# Changing a nanobody's interface with a DUF7668 protein

The starting design was a nanobody modelled against a loop-rich surface of a DUF7668 domain-containing protein from an unclassified member of the Microgenomates group. All structures and binding outcomes here were predicted rather than measured.

Target sequence: MLIALDQTVAEKIESAIRSIENELVNENYEKVVALTKDSRLTAKDVETALKNYSGKVTVAPGRVFDILEAIEISNFNPKAWAIDYDLWIDGKRSDLTLSLTVSFVGDETISSINNLHIL

Starting nanobody: QVQLQESGGGLVQPGGSLRLSCSASGSTFSIDSMGWYRQALGKQRELVANIHSDGGIYYIDSVKGRFTISRDNAKNMVYLQMNSLKPEDTAVYFCNAERLSDRRGEPNLDYWGQGTQVTVSS

This is the structural model for those sequences.
């Protein structure tokens, strides 16, 4: 769970997720990808996944980060965490999941989108 | 375990105002999100606005600047102030409360009111 991590690490992961979420809420798909490095999806891929799902991305309540799981990826340098973040659609948690890898290089948080799909 | 009761609907002219109220009772201490949805005749229910326990607020574009959601935790009330009403706002308005599950993958608990009719016509 995210709350089991060091507080600074947990806050950085939450901040990275919120930045991506806010751009999704605003339908700024180029900026979503621009916030990431080496993501497996293009802006068009992200747009297509959302259009196929129907509805609008909305901001999730803060408590989602109290229960969010971050799984450390073994033997990775720098350390990285795999995260499955369920998007909120039309005010409700959905099964449309944003799969991320988050790592830290110095003070920099680096996010990568692995997939956006129904789980 | 949570019961919701809406009030404040009615018939108004375009440009008028209404204030919807939703009273929550029961096990309300665990509610993570409350909001208003609406359903016009022949259409699917849509989110209008919600407010989270951490203070986050969301409005759909068509109501921004006209509608204001607010919450009174002491009274377990949520309100929707609707100004500058338009015929397109005509719908049954439903109060919703949601409690997040403690585990990812488990469905959240939804609670719904019975709805209150808002009609905007000249």

Residues are numbered sequentially along each chain, not by an antibody scheme. The binder's CDR2 laid H52 against target P61 and Y58 against target V25 and T58, while CDR3 nestled L100 among target P61, R63, V64 and W88. Salt bridges joined binder D32 and D102 to target R63, binder D110 to target K92, and binder R104 to target D86.

Each candidate was made from the template, the best design up to that point, and compared with it.

## Y58F

The Y58F candidate was predicted to bind far worse. The CDR2 tyrosine had rested against target V25 and T58, and without its hydroxyl the nanobody could not be placed reliably. Phenylalanine keeps the ring, so those contacts did not explain the loss.

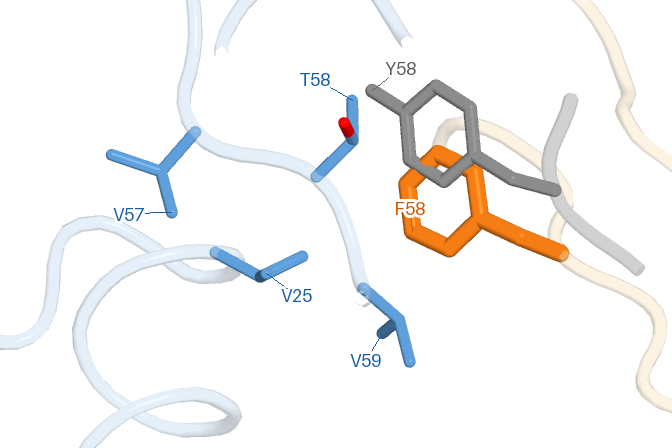
Y58F near target V25, T58 and V59, with the old side chain gray, the new one orange and target residues blue. These views use one predicted model apiece and draw its polar contacts as dashes; a bond that most other predictions lack is treated as absent in the text.

## D54T

With D54T, modelled binding worsened sharply. The CDR2 aspartate had hydrogen-bonded to the backbone of target G62. No dependable complex emerged with threonine, which may lack the reach or charge needed there.

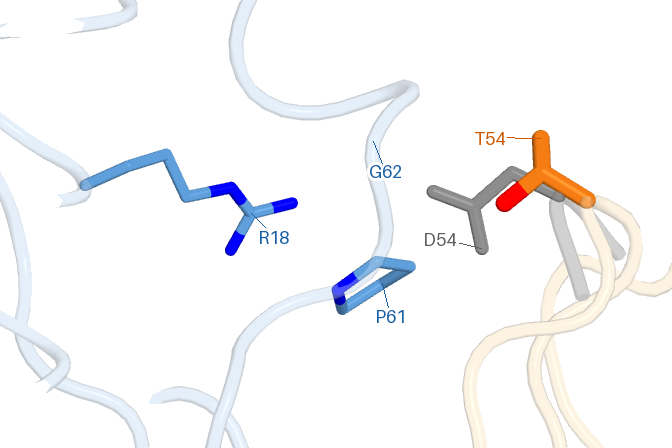
D54T overlaid on the template's pose, near target R18, P61 and G62.

## D54E, L100A and G105L

Predicted affinity with D54E, L100A and G105L fell far below the template's. Binder D54 had bonded to target G62, L100 had occupied the patch around target W88, and G105 had grazed target R93. Shrinking the leucine plausibly left a gap, but the new arrangement was uncertain and no single change could be blamed.

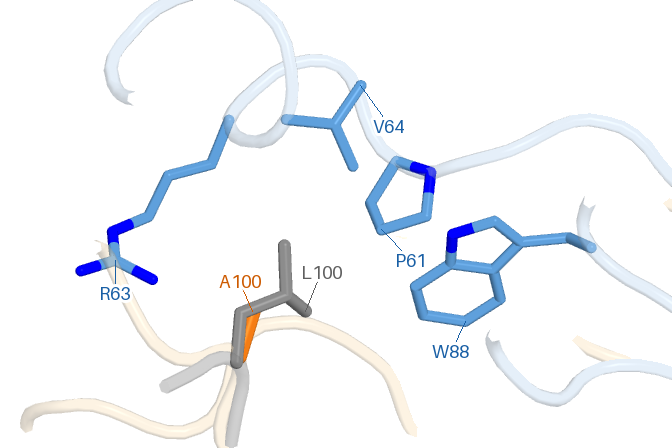
L100A overlaid on the template's pose, among target P61, R63, V64 and W88.

## D32E

When D32E was introduced, computed binding weakened. The CDR1 aspartate had lain against target R63 in a salt bridge, whereas glutamate gave no trustworthy placement. Since charge was preserved, side-chain length probably mattered.

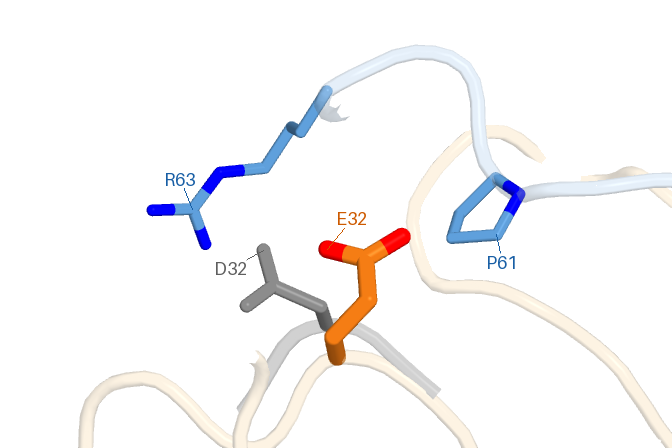
D32E beside target P61 and R63.

## L100M, R104K and N108Y

The candidate carrying L100M, R104K and N108Y was expected to bind much worse. These changes altered the leucine beside target W88, the arginine paired with target D86 and an asparagine skirting target W88 and R93. The complex was too uncertain to show which mattered.

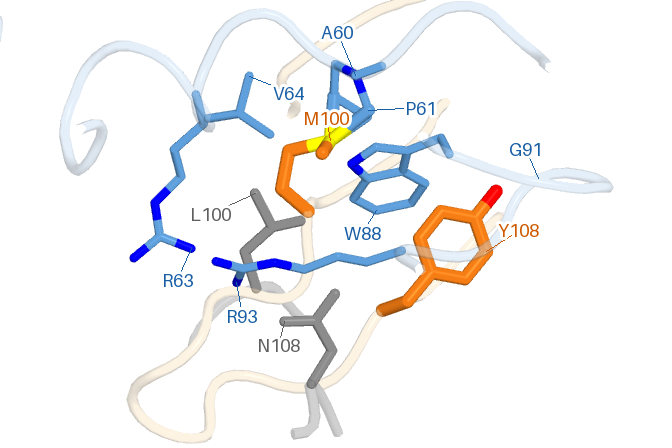
L100M and N108Y near target P61, R63, W88 and R93.

## H52S, E98Q and D102L

Under H52S, E98Q and D102L, predicted binding deteriorated greatly. The histidine had bonded to the backbone of target V59, the glutamate had leaned on target W88, and the aspartate had paired with target R63. Disturbing these supports together may explain why no clear binding geometry remained.

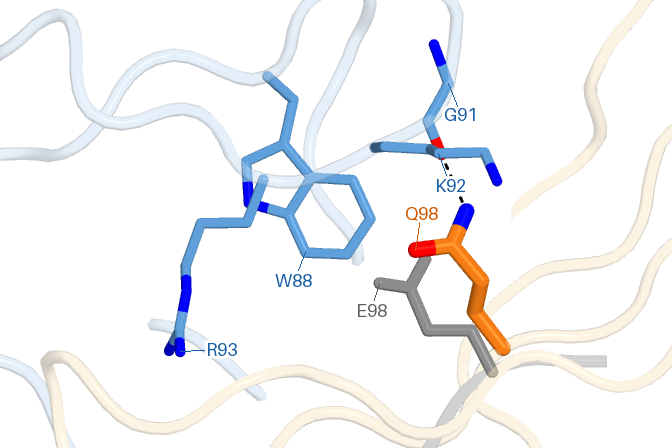
E98Q near target W88, K92 and R93.

## S101T, D102Y and G105K

Computed affinity with S101T, D102Y and G105K stayed near that of the template, which was kept. Binder Y102 exchanged the salt bridge to target R63 for contact with target M1, while T101 and K105 remained peripheral. The backbone of binder R104 gained a hydrogen bond to target R93, perhaps helping to compensate.

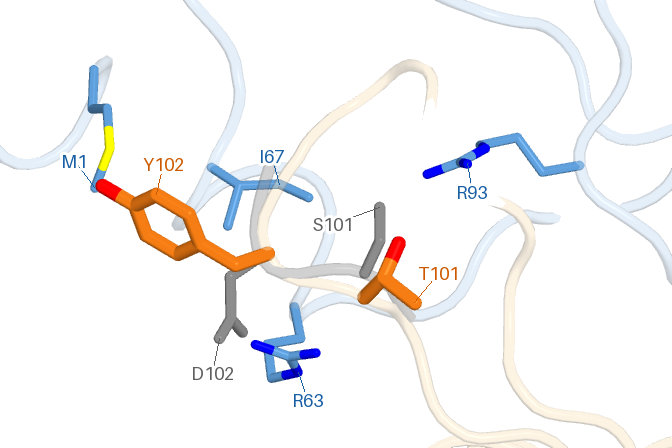
S101T and D102Y near target M1, R63 and I67.

## E106D

When E106D entered the template, predicted binding improved greatly, and the change was carried forward. Both acids made a backbone hydrogen bond to target R93, so the contacts left the gain unexplained. The shorter side chain may have favored a suitable CDR3 shape.

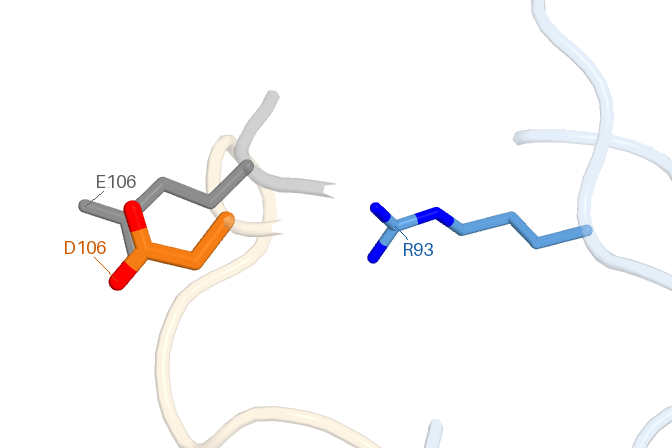
E106D beside target R93.

## L100M, D102M and N108M

The L100M, D102M and N108M candidate was modelled as a far weaker binder. Flexible methionines replaced the leucine beside target W88, an acid paired with target R63 and an asparagine near target R93, leaving no reliable pose. Position 102 had already tolerated tyrosine, which cast suspicion on the other two changes without isolating either.

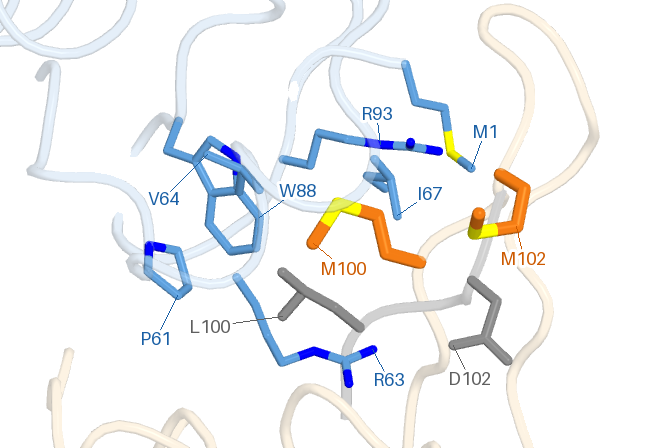
L100M and D102M near target M1, R63, V64 and W88.

## N50Q

With N50Q, predicted binding improved, and this candidate became the template. The CDR2 asparagine had scarcely reached target G91. Glutamine, one methylene longer, settled against that residue and hydrogen-bonded to its backbone, suggesting that reach had been limiting. Binder D54 also gained close contact with target G62.

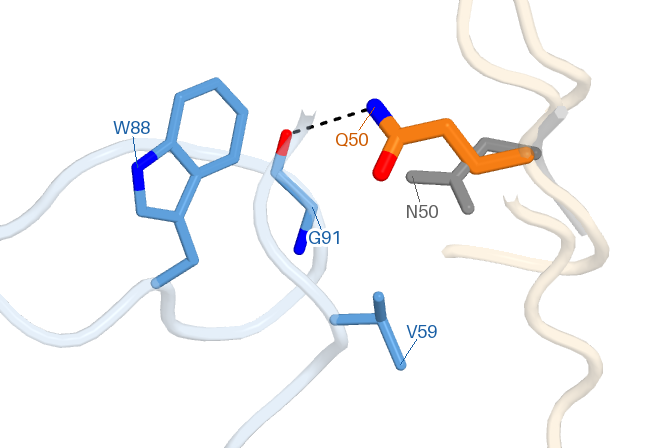
N50Q near target V59, W88 and G91.

## N108D

Expected affinity with N108D was about level with the template's, and the change was not adopted. A hydrogen bond to target R93 became a salt bridge, but binder D106 lost its backbone bond to that arginine. Binder E98 and L100 also lost packing against target W88 and R63, respectively, so gains and losses may have cancelled.

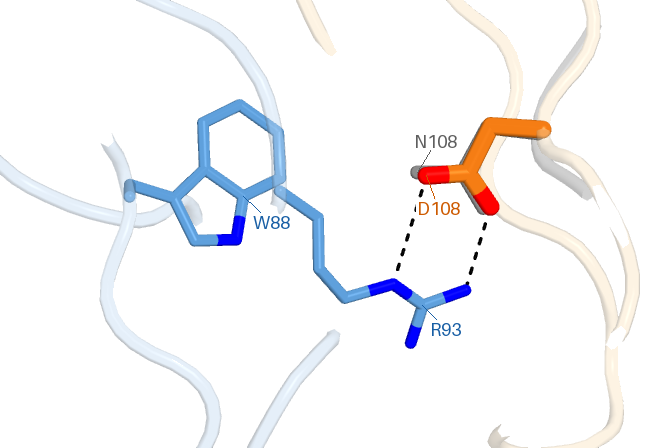
N108D beside target W88 and R93.

## E98G, D106E and D110Q

When E98G, D106E and D110Q were introduced, modelled binding weakened. Binder E98 and D110 had both formed salt bridges with target K92; glycine made no lasting contact, and glutamine merely lay alongside the lysine. D106E kept its backbone bond to target R93 but reversed an earlier gain, so lost charge need not have been the only cause.

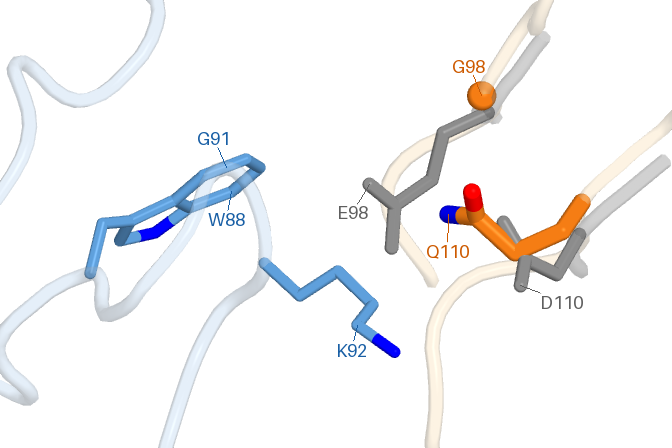
E98G and D110Q near target W88 and K92.

## G56I

The G56I candidate was predicted to bind about as well as the template, which stayed in place. Isoleucine met target V59 where glycine had made no stable contact. Possibly offsetting this, binder H52 lost its packing against that valine, and binder D54 lost a salt bridge to target R18 and packing against target G62.

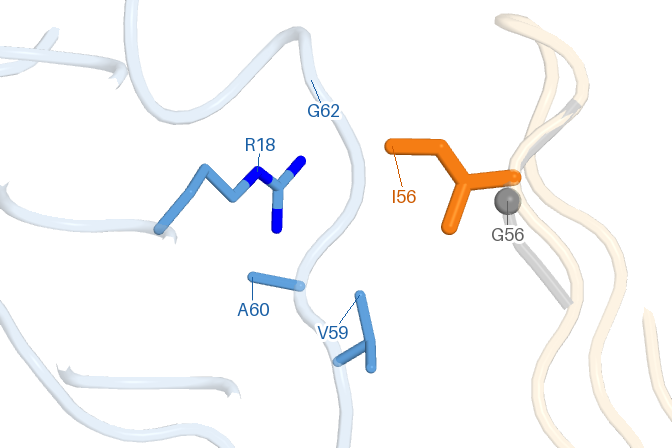
G56I near target R18, V59 and G62.

## S33L

With S33L, computed binding worsened. The CDR1 serine had only brushed target P61 and W88, whereas leucine pressed against the tryptophan. However, binder H52 lost its bond to the backbone of target V59, and binder D54 its bridge to target R18. The added bulk may have displaced CDR2.

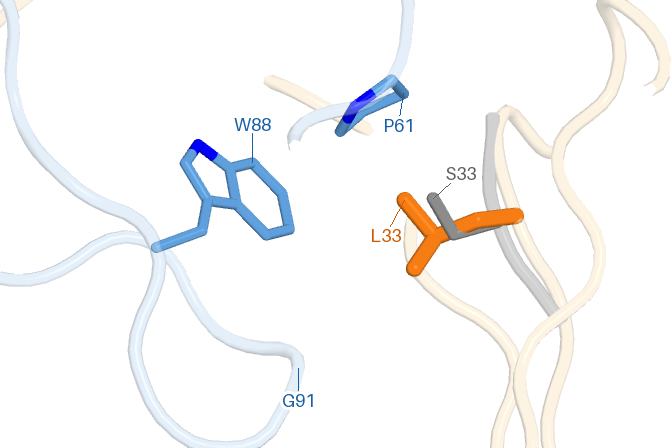
S33L near target P61, W88 and G91.

## G56I, Y58F and N108D

Predicted affinity with G56I, Y58F and N108D rose above the template's, and all three were carried forward. Binder F58 added target V59 to its contacts with target V25 and T58, binder D108 paired with target R93, and I56 made only glancing contact. Binder S101 and R104 gained hydrogen bonds to target R93 and T97, respectively, although D54 lost its bridge to target R18.

None of these changes had helped alone, and Y58F had been very costly in the starting design. Their effects apparently depended on the surrounding sequence.

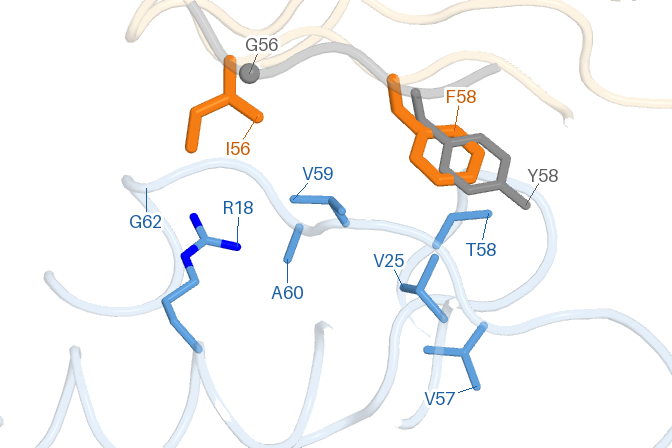
Y58F and G56I near target V25, T58, V59 and A60.

## F58Y

When F58Y restored the tyrosine, predicted binding was essentially unchanged, and the template kept phenylalanine. The ring still met target T58 and V59 but no longer V25, while binder I56 settled against target V59. The hydroxyl seemed to matter little in this background.

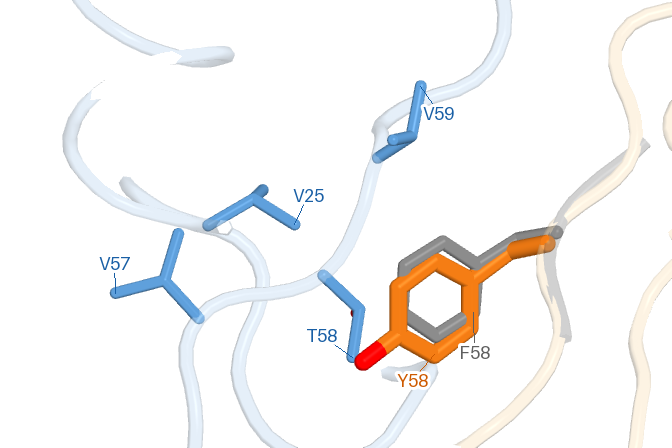
F58Y near target V25, T58 and V59.

## D32S, L100I and D108G

The D32S, L100I and D108G candidate was expected to bind far worse. It removed the acids paired with target R63 and R93 and altered the branching of the side chain against target W88. No credible complex was obtained, and the three effects could not be separated.

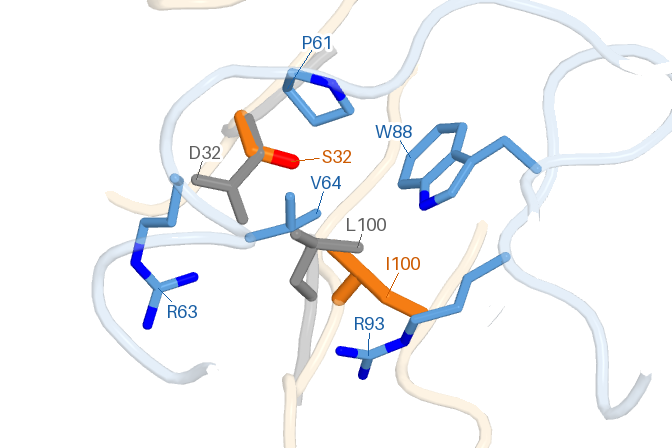
L100I and D32S overlaid on the template's pose, near target P61, R63 and W88.

## D110W

With D110W, modelled binding declined. Tryptophan still lay against target K92 but could not replace the aspartate's salt bridge. Binder N96 also lost its hydrogen bond to that lysine, and binder S101 its backbone bond to target R93. Charge appeared more useful here than bulk.

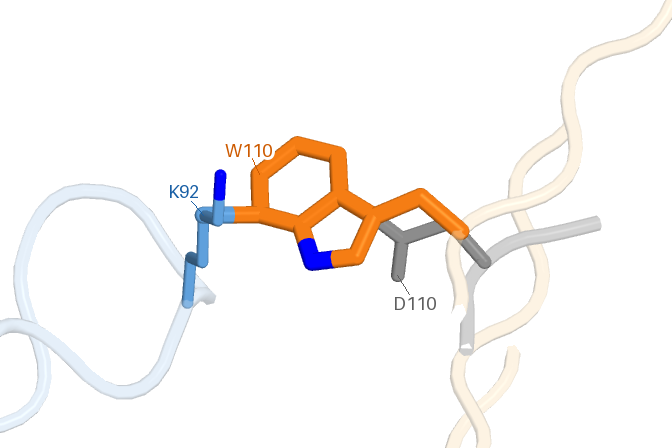
D110W beside target K92.

## E106D, N50Q, G56I, Y58F and N108D together

The best design carried these five changes. Its interface was modelled with confidence, and it was predicted to bind far better than the starting nanobody.

Final nanobody: QVQLQESGGGLVQPGGSLRLSCSASGSTFSIDSMGWYRQALGKQRELVAQIHSDGIIFYIDSVKGRFTISRDNAKNMVYLQMNSLKPEDTAVYFCNAERLSDRRGDPDLDYWGQGTQVTVSS

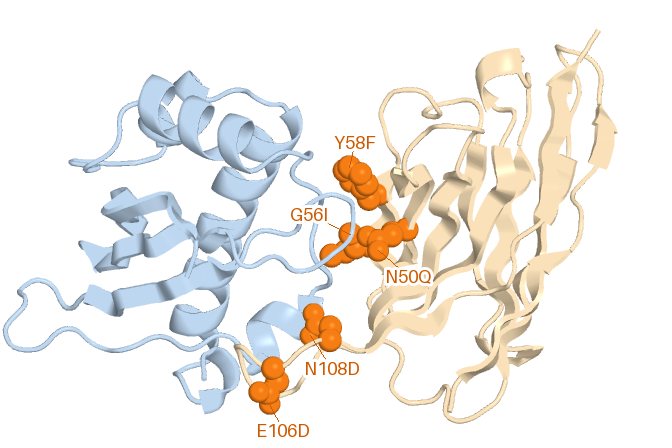
The whole final complex, with the target pale blue, the binder pale orange and side chains differing from the start as orange spheres.

The predictions favored acids facing the target's basic residues: binder D32 at target R63 and binder D110 at target K92. Binder D108 paired with target R93 but featured in a gain only in combination. Aspartate was strongly preferred to glutamate at binder position 106, whereas the acid at 102 appeared replaceable.

Along CDR2, the predictions favored polar side chains that reached the target's backbone, namely Q50, H52 and D54, beside an aromatic ring at 58 whose preferred form depended on context. In CDR3 they favored keeping L100 against target W88, since every candidate replacing it fared far worse, though always with other changes present. They argued against lengthening D32, putting threonine at 54, enlarging S33 to leucine or trading the charge of D110 for bulk.